Researcher: The target is a metal-dependent transcriptional regulator from a Thorarchaeota archaeon.

Target sequence: MGVKAPSVTSALKRLQDLGMARYQPYRSVTLTKKGQKIGEHLERVHNILKDFFMFIGIEEEIASIDACEIEHIAHPETIDRVTKFVEFIQTAPKKPKWLNHFEEFAATGDRPEDCNC

Starting minibinder: QPFMNFEDELEKAVERGSGKSKKASASPEYLYEQFADDDDDDDDDALKFKIGDDGVYVVDPSAEGLSEEERRELAERGLRYLMYLVELAPFLDQ

Here is the predicted structure of the unmutated complex.
Amino acid sequence: MGVKAPSVTSALKRLQDLGMARYQPYRSVTLTKKGQKIGEHLERVHNILKDFFMFIGIEEEIASIDACEIEHIAHPETIDRVTKFVEFIQTAPKKPKWLNHFEEFAATGDRPEDCNC
Amino acid sequence: QPFMNFEDELEKAVERGSGKSKKASASPEYLYEQFADDDDDDDDDALKFKIGDDGVYVVDPSAEGLSEEERRELAERGLRYLMYLVELAPFLDQ
Repeated sequence: MGVKAPSVTSALKRLQDLGMARYQPYRSVTLTKKGQKIGEHLERVHNILKDFFMFIGIEEEIASIDACEIEHIAHPETIDRVTKFVEFIQTAPKKPKWLNHFEEFAATGDRPEDCNC
Repeated sequence: QPFMNFEDELEKAVERGSGKSKKASASPEYLYEQFADDDDDDDDDALKFKIGDDGVYVVDPSAEGLSEEERRELAERGLRYLMYLVELAPFLDQ
């Protein structure tokens, strides 16, 4: 007989012990300020990785799945660099020319003739 | 609007966390260090959920001036945060 997987109740009590949630059976589950901030951070990391994958041409559903799997194994320094890269692209006043050149390269295997980026 | 089965979603999140590799990971230790100064005592729980006897329900947070759509979005956001935390829970106390 195998060991039962951790229950939702077990997980919620663990979050409570860490100060991230308060759990009251039959009443409510609430996020503390700490829990909300960490949850916000985890969602941000997920979305950054997803956006990065979509920038390189991965469709959204696959990008989301891969973001979810990778966010727990990447070092914080890697996440930080990816975050800066994604933000650099997202804050550009218009789509960068080098990104269009990359998309052409990915489709054809050839750099565009005027690509010096 | 379809109701999300709150308990089923949390069970799925627990299972995802249980199945993850424990090899090289984004160190959960930085989460403790980065948010260590966030143990503010004025924390009155920004987001609340209620699990009913039927196992399905999210209680909208009380907020003045919000439309029904905005309240629903806040509740769904809180559930997403809770699901991320539950999924990561096996790694947080190491």

Modeller: All structures and binding effects here are computed predictions, not experimental findings.

Researcher: The first mutant changes the binder's L to F at position 47, a loop residue touching target L31 and Q36, and Y to R at 84, in helix 3 against target L42, E43 and H46. Is predicted binding unaffected?

Modeller: No, it rises, making this the current lead. The binder's F47 adds packing against L31, while its R84 salt-bridges to E43 and hydrogen-bonds to H46. Either could help.

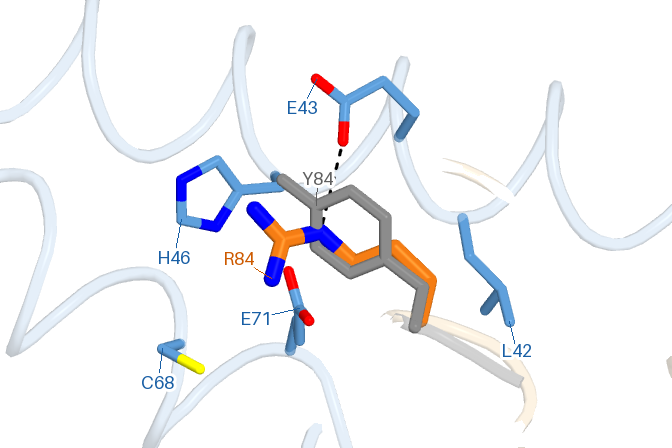
Y to R at 84 beside target L42, E43 and H46, with old side chains gray, new ones orange and target residues blue. Throughout, dashed lines are the polar contacts of just the one model drawn; a bond that most other predictions lack is treated as absent in the text.

Researcher: Does R to N at 84, with V to A at 86, which touches target A11, bind more or less avidly in the model?

Modeller: Far less avidly, with no reliable placement. Shortening both side chains probably sacrifices the salt bridge and nonpolar contact.

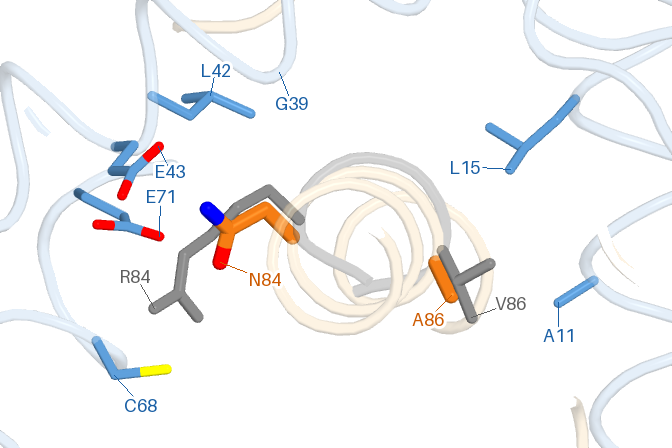
R to N at 84 and V to A at 86, near target A11, L42 and E43.

Researcher: How is recognition affected by K to R at 48, beside target T30; Y to L at 81, over target G39, E40 and E43; and F to Y at 91, which lacks steady contact?

Modeller: Predicted recognition suffers. The binder's Y91 reaches H72 and its L81 keeps contact, but its R84 loses the E43 salt bridge, a possible cause.

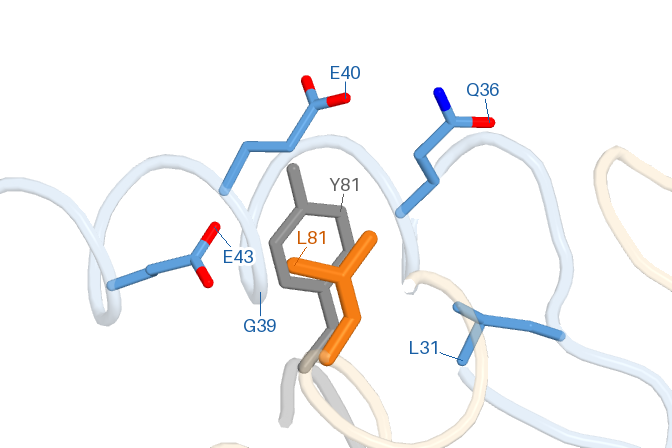
Y to L at 81, near target L31, G39 and E43.

Researcher: Take S to T at 27, in helix 2 grazing target H72; D to A at 42, paired with target R22; and F to P at 49, backbone-bonded to target V29. Is the current lead's predicted binding retained, exceeded or missed?

Modeller: It falls short, and the pose shifts. The binder's T27 gains hydrogen bonds, but positions 42 and 49 disengage. Proline, lacking an amide hydrogen, may disrupt the strand pairing.

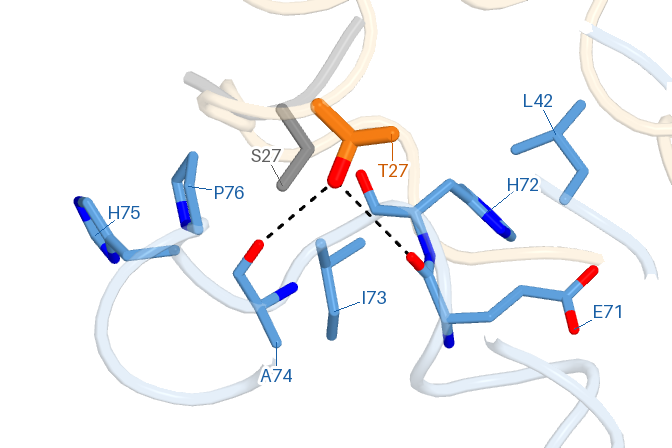
S to T at 27, near target E71, H72 and A74.

Researcher: In helix 3, what about L to I at 82, against target L12; L to H at 85, among target L15, M20 and I38; and A to M at 89, backbone-bonded to target R14?

Modeller: Predicted binding erodes severely, leaving no dependable pose. Polar histidine in a greasy site is one suspect.

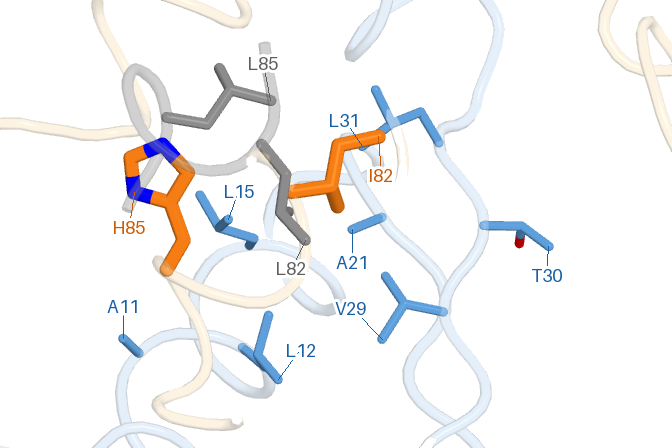
L to H at 85 and L to I at 82, overlaid on the earlier pose near target L12, L15 and V29.

Researcher: Would predicted binding be unchanged by P to A at 28, grazing target H72; L to F at 88, against target L42 and H72; and F to Y at the unengaged 91?

Modeller: No, it rises, and this becomes the current lead. The binder's F88 additionally reaches M20 and I38, plausibly filling a hydrophobic hollow, while its Y91 lies against H72 and I73.

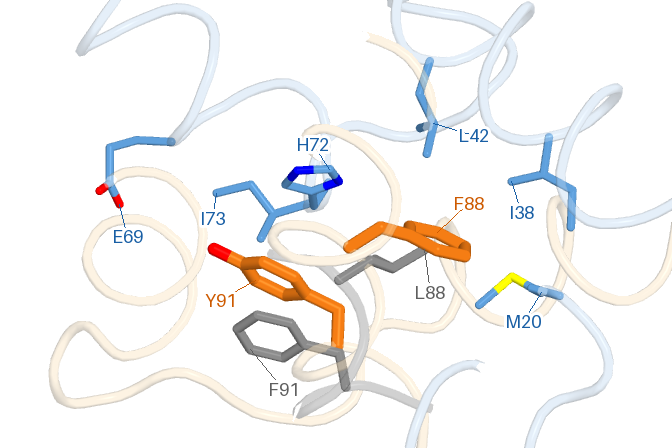
L to F at 88 and F to Y at 91, near target M20, I38 and H72.

Researcher: How avid is a mutant with F to L at 49, touching target L31; F to M at 88, in that hollow; and L to S at 92, against target L18?

Modeller: Far less avid, by prediction. Position 88 loses M20 and I38, and 92 loses L18, suggesting that hydrophobic coverage matters.

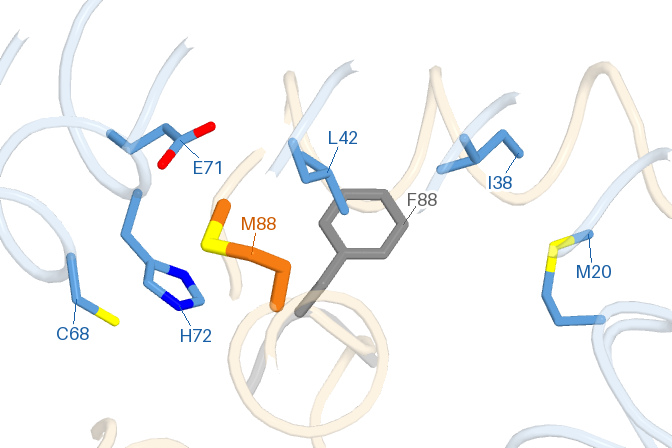
F to M at 88, near target M20, I38 and L42.

Researcher: What happens with D to W at 38, grazing target K33 and K37; Y to Q at 91, against target H72 and I73; and Q to W at 94, touching target L18?

Modeller: Modelled recognition suffers. The binder's W38 meets K34 and K37, but its W94 makes little contact. Its Q91 hydrogen-bonds to H72, perhaps a poor trade for ring packing.

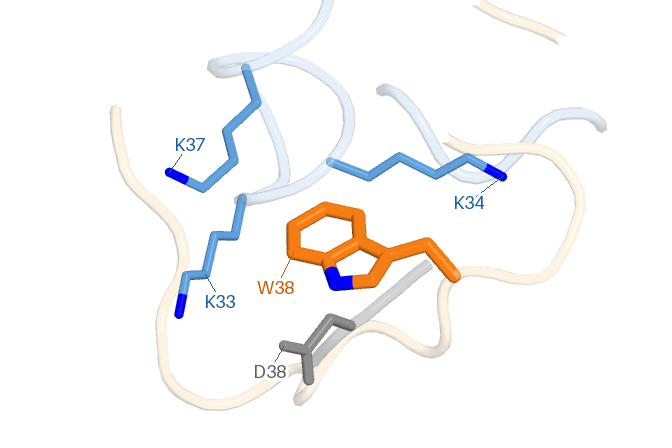
D to W at 38 near target K33, K34 and K37, with the old binder overlaid on the new pose.

Researcher: How does the current lead compare with D to I at 37, grazing target K34; R to L at 84, paired with target E43; and A to G at 89, close to target R14?

Modeller: The mutant's predicted binding falls far short. Leucine cannot form the salt bridge, and glycine may loosen helix 3.

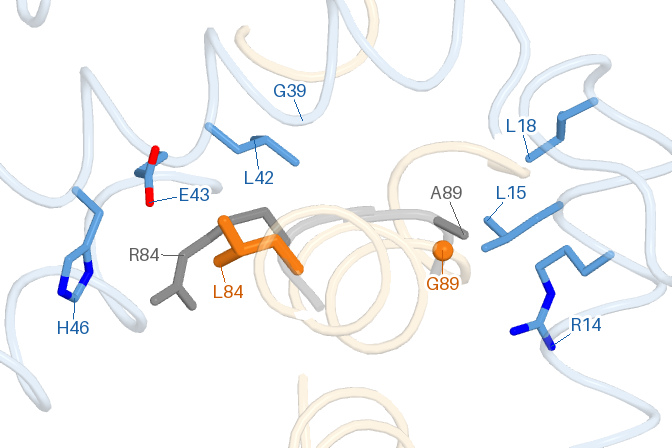
R to L at 84 and A to G at 89, near target R14, E43 and H46.

Researcher: Consider Y to D at 32, contacting target L18, M20 and K34; F to W at 35, against target K37 and I38; and A to I at 89, near target R14.

Modeller: Computed binding erodes. The binder's I89 gains packing, but its D32 disengages and its W35 loses K37, which probably outweighs the gain.

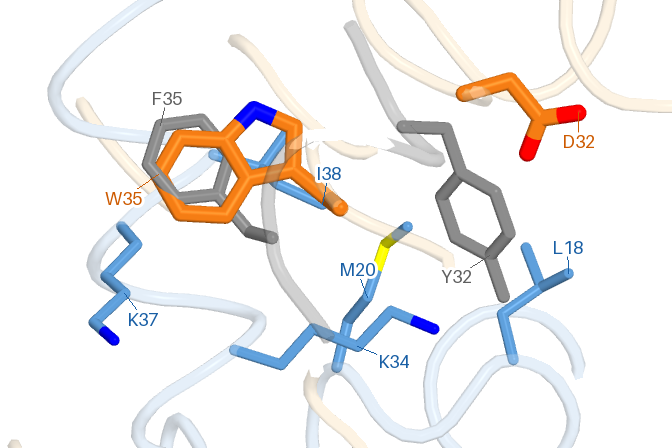
F to W at 35 and Y to D at 32, near target L18, K37 and I38.

Researcher: Is predicted binding indifferent to F to R at 49, against target L31, plus V to P at 86, against target A11?

Modeller: No, it drops sharply, and no convincing pose emerges. Proline may kink helix 3, and arginine ill suits a nonpolar neighbour.

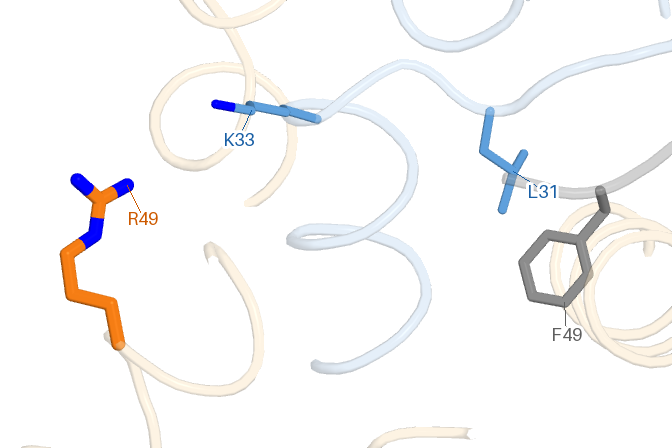
F to R at 49, overlaid on the earlier pose near target L31 and K33.

Researcher: Is predicted avidity higher or lower with E to A at 7, paired with target R27; E to D at 11, grazing target K4; and K to T at 48, beside target T30?

Modeller: About equal, so the current lead stays. The salt bridge goes, while the binder's D11 touches K4 and its T48 hydrogen-bonds to T30. These changes may be minor or may cancel.

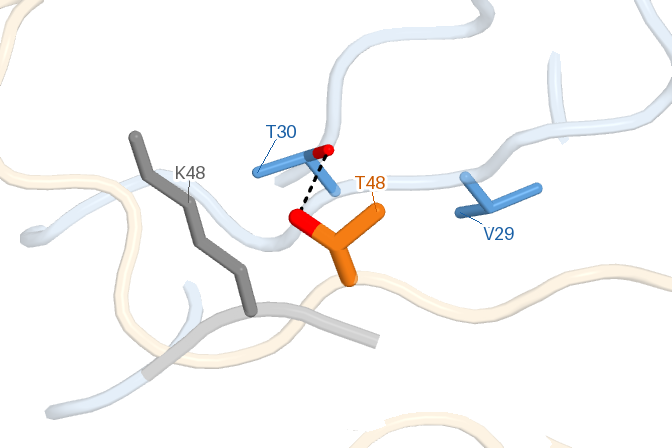
K to T at 48 near target V29 and T30, with the old binder overlaid on the new pose.

Researcher: What is the effect of S to P at 27, hydrogen-bonded to target A74; D to E at 38, grazing target K37; and K to R at 50, grazing target S28?

Modeller: Predicted recognition improves, giving a new current lead. The binder's P27 nestles against I73, A74 and H75, and its longer E38 salt-bridges to K37. Both may contribute, while its R50 stays marginal.

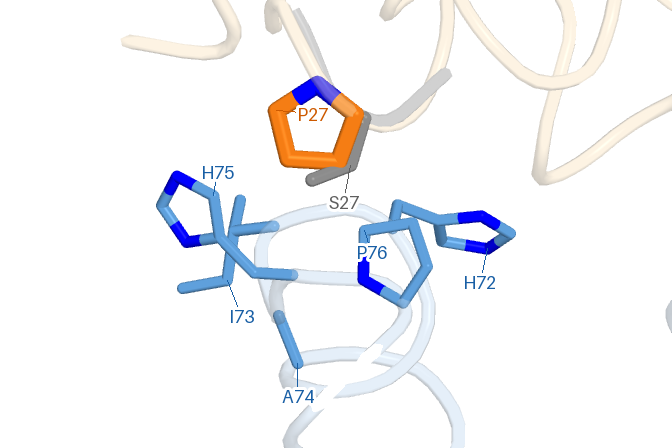
S to P at 27, near target I73, A74 and H75.

Researcher: Is predicted binding retained with P to F at 27, against that target loop; D to H at 44, touching target K33 and Q36; and Y to V at 81, covering target L31, G39, E40 and E43?

Modeller: It falls short. The binder's F27 moves toward V45, P76 and I79, its H44 disengages, and its V81 seems too small to reach L31 and E43.

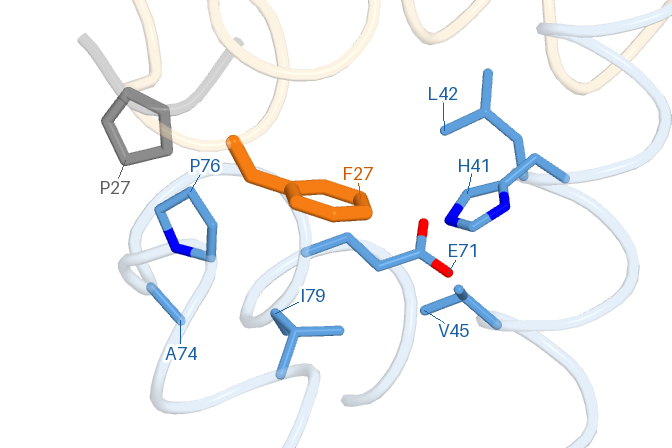
P to F at 27, near target V45, P76 and I79.

Researcher: What follows from D to Y at 45, bonded to target R22, Q24 and T30; F to M at 88, in the hollow; and A to D at 89, backbone-bonded to target R14?

Modeller: Predicted binding erodes greatly. The binder's D89 gains a salt bridge to R14 and its M88 keeps the same neighbours, but its Y45 cannot pair charges with R22, which may be costly.

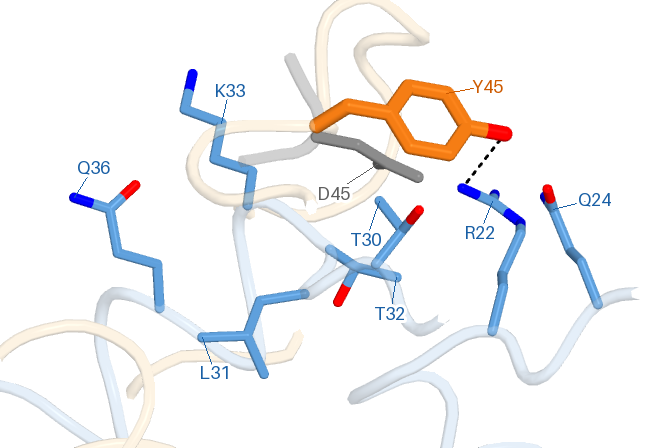
D to Y at 45, near target R22, Q24 and T30.

Researcher: Would predicted binding hold steady with D to A at 40 and D to R at 45, both paired with target R22, plus Y to P at 81, over target L31 and E43?

Modeller: No, it drops steeply. Both salt bridges vanish and position 81 covers less. Arginine is probably repelled here, and proline may distort the helix.

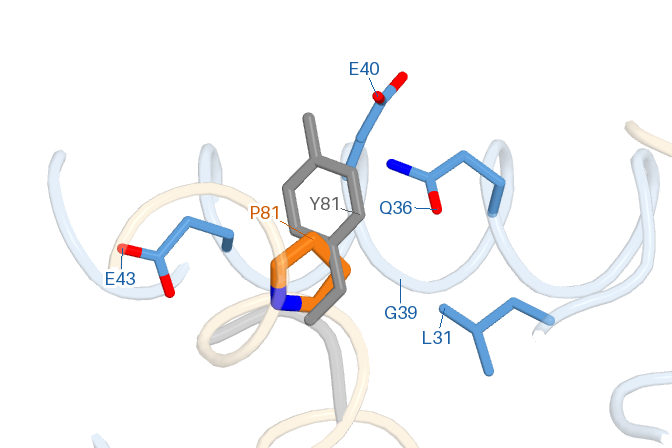
Y to P at 81, near target L31, G39 and E43.

Researcher: How avid is a mutant with I to D at 51, a strand residue contacting target L12, R27 and V29; V to Q at 86, against target A11; and Y to Q at 91, against target H72 and I73?

Modeller: Far less avid, in the model. The binder's Q86 adds L15, but its Q91 loses I73 and its D51 detaches, likely because charge suits that nonpolar patch poorly.

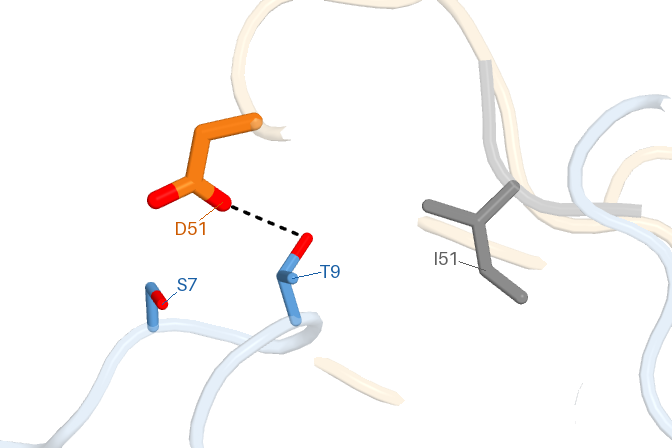
I to D at 51 near target S7 and T9, with the old binder overlaid on the new pose.

Researcher: Which design is best overall, and what does this target want?

Modeller: The best carries A28, P27, E38, F47, R50, R84, F88 and Y91. It is predicted to bind far better than the start, with a confidently modelled interface.

Final sequence: QPFMNFEDELEKAVERGSGKSKKASAPAEYLYEQFADEDDDDDDDAFKFRIGDDGVYVVDPSAEGLSEEERRELAERGLRYLMRLVEFAPYLDQ

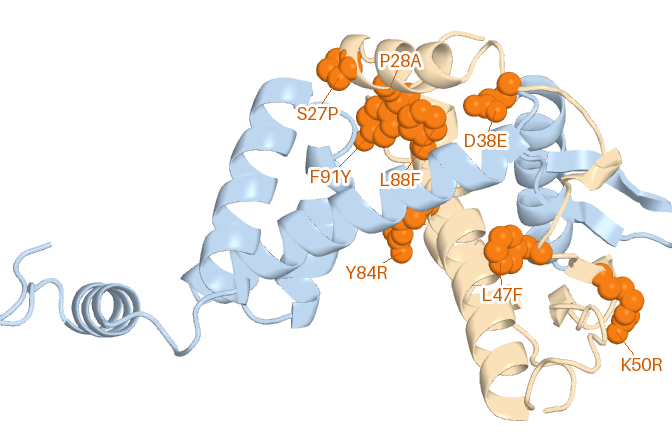
The final complex, with the target pale blue, the binder pale orange and changed side chains as orange spheres.

Modeller: Replacements came in groups, so individual credit is inferred. The predictions favor a hydrophobic face on binder helix 3, with L82, L85 and V86, aromatics at 81, 88 and 91, alanine at 89, and R84 facing target E43. On helix 2, they favor P27 against the target's I73 to H75 loop, plus aromatic Y32 and F35. The binder's strand needs nonpolar F49 and I51 near target V29 and L31, and the preceding loop suits F47 and acids facing target R22 and K37. The predictions disfavor polar groups in the greasy patches, smaller side chains at the aromatic positions, removal of the charges at 45 and 84, and proline within helix 3 or the strand.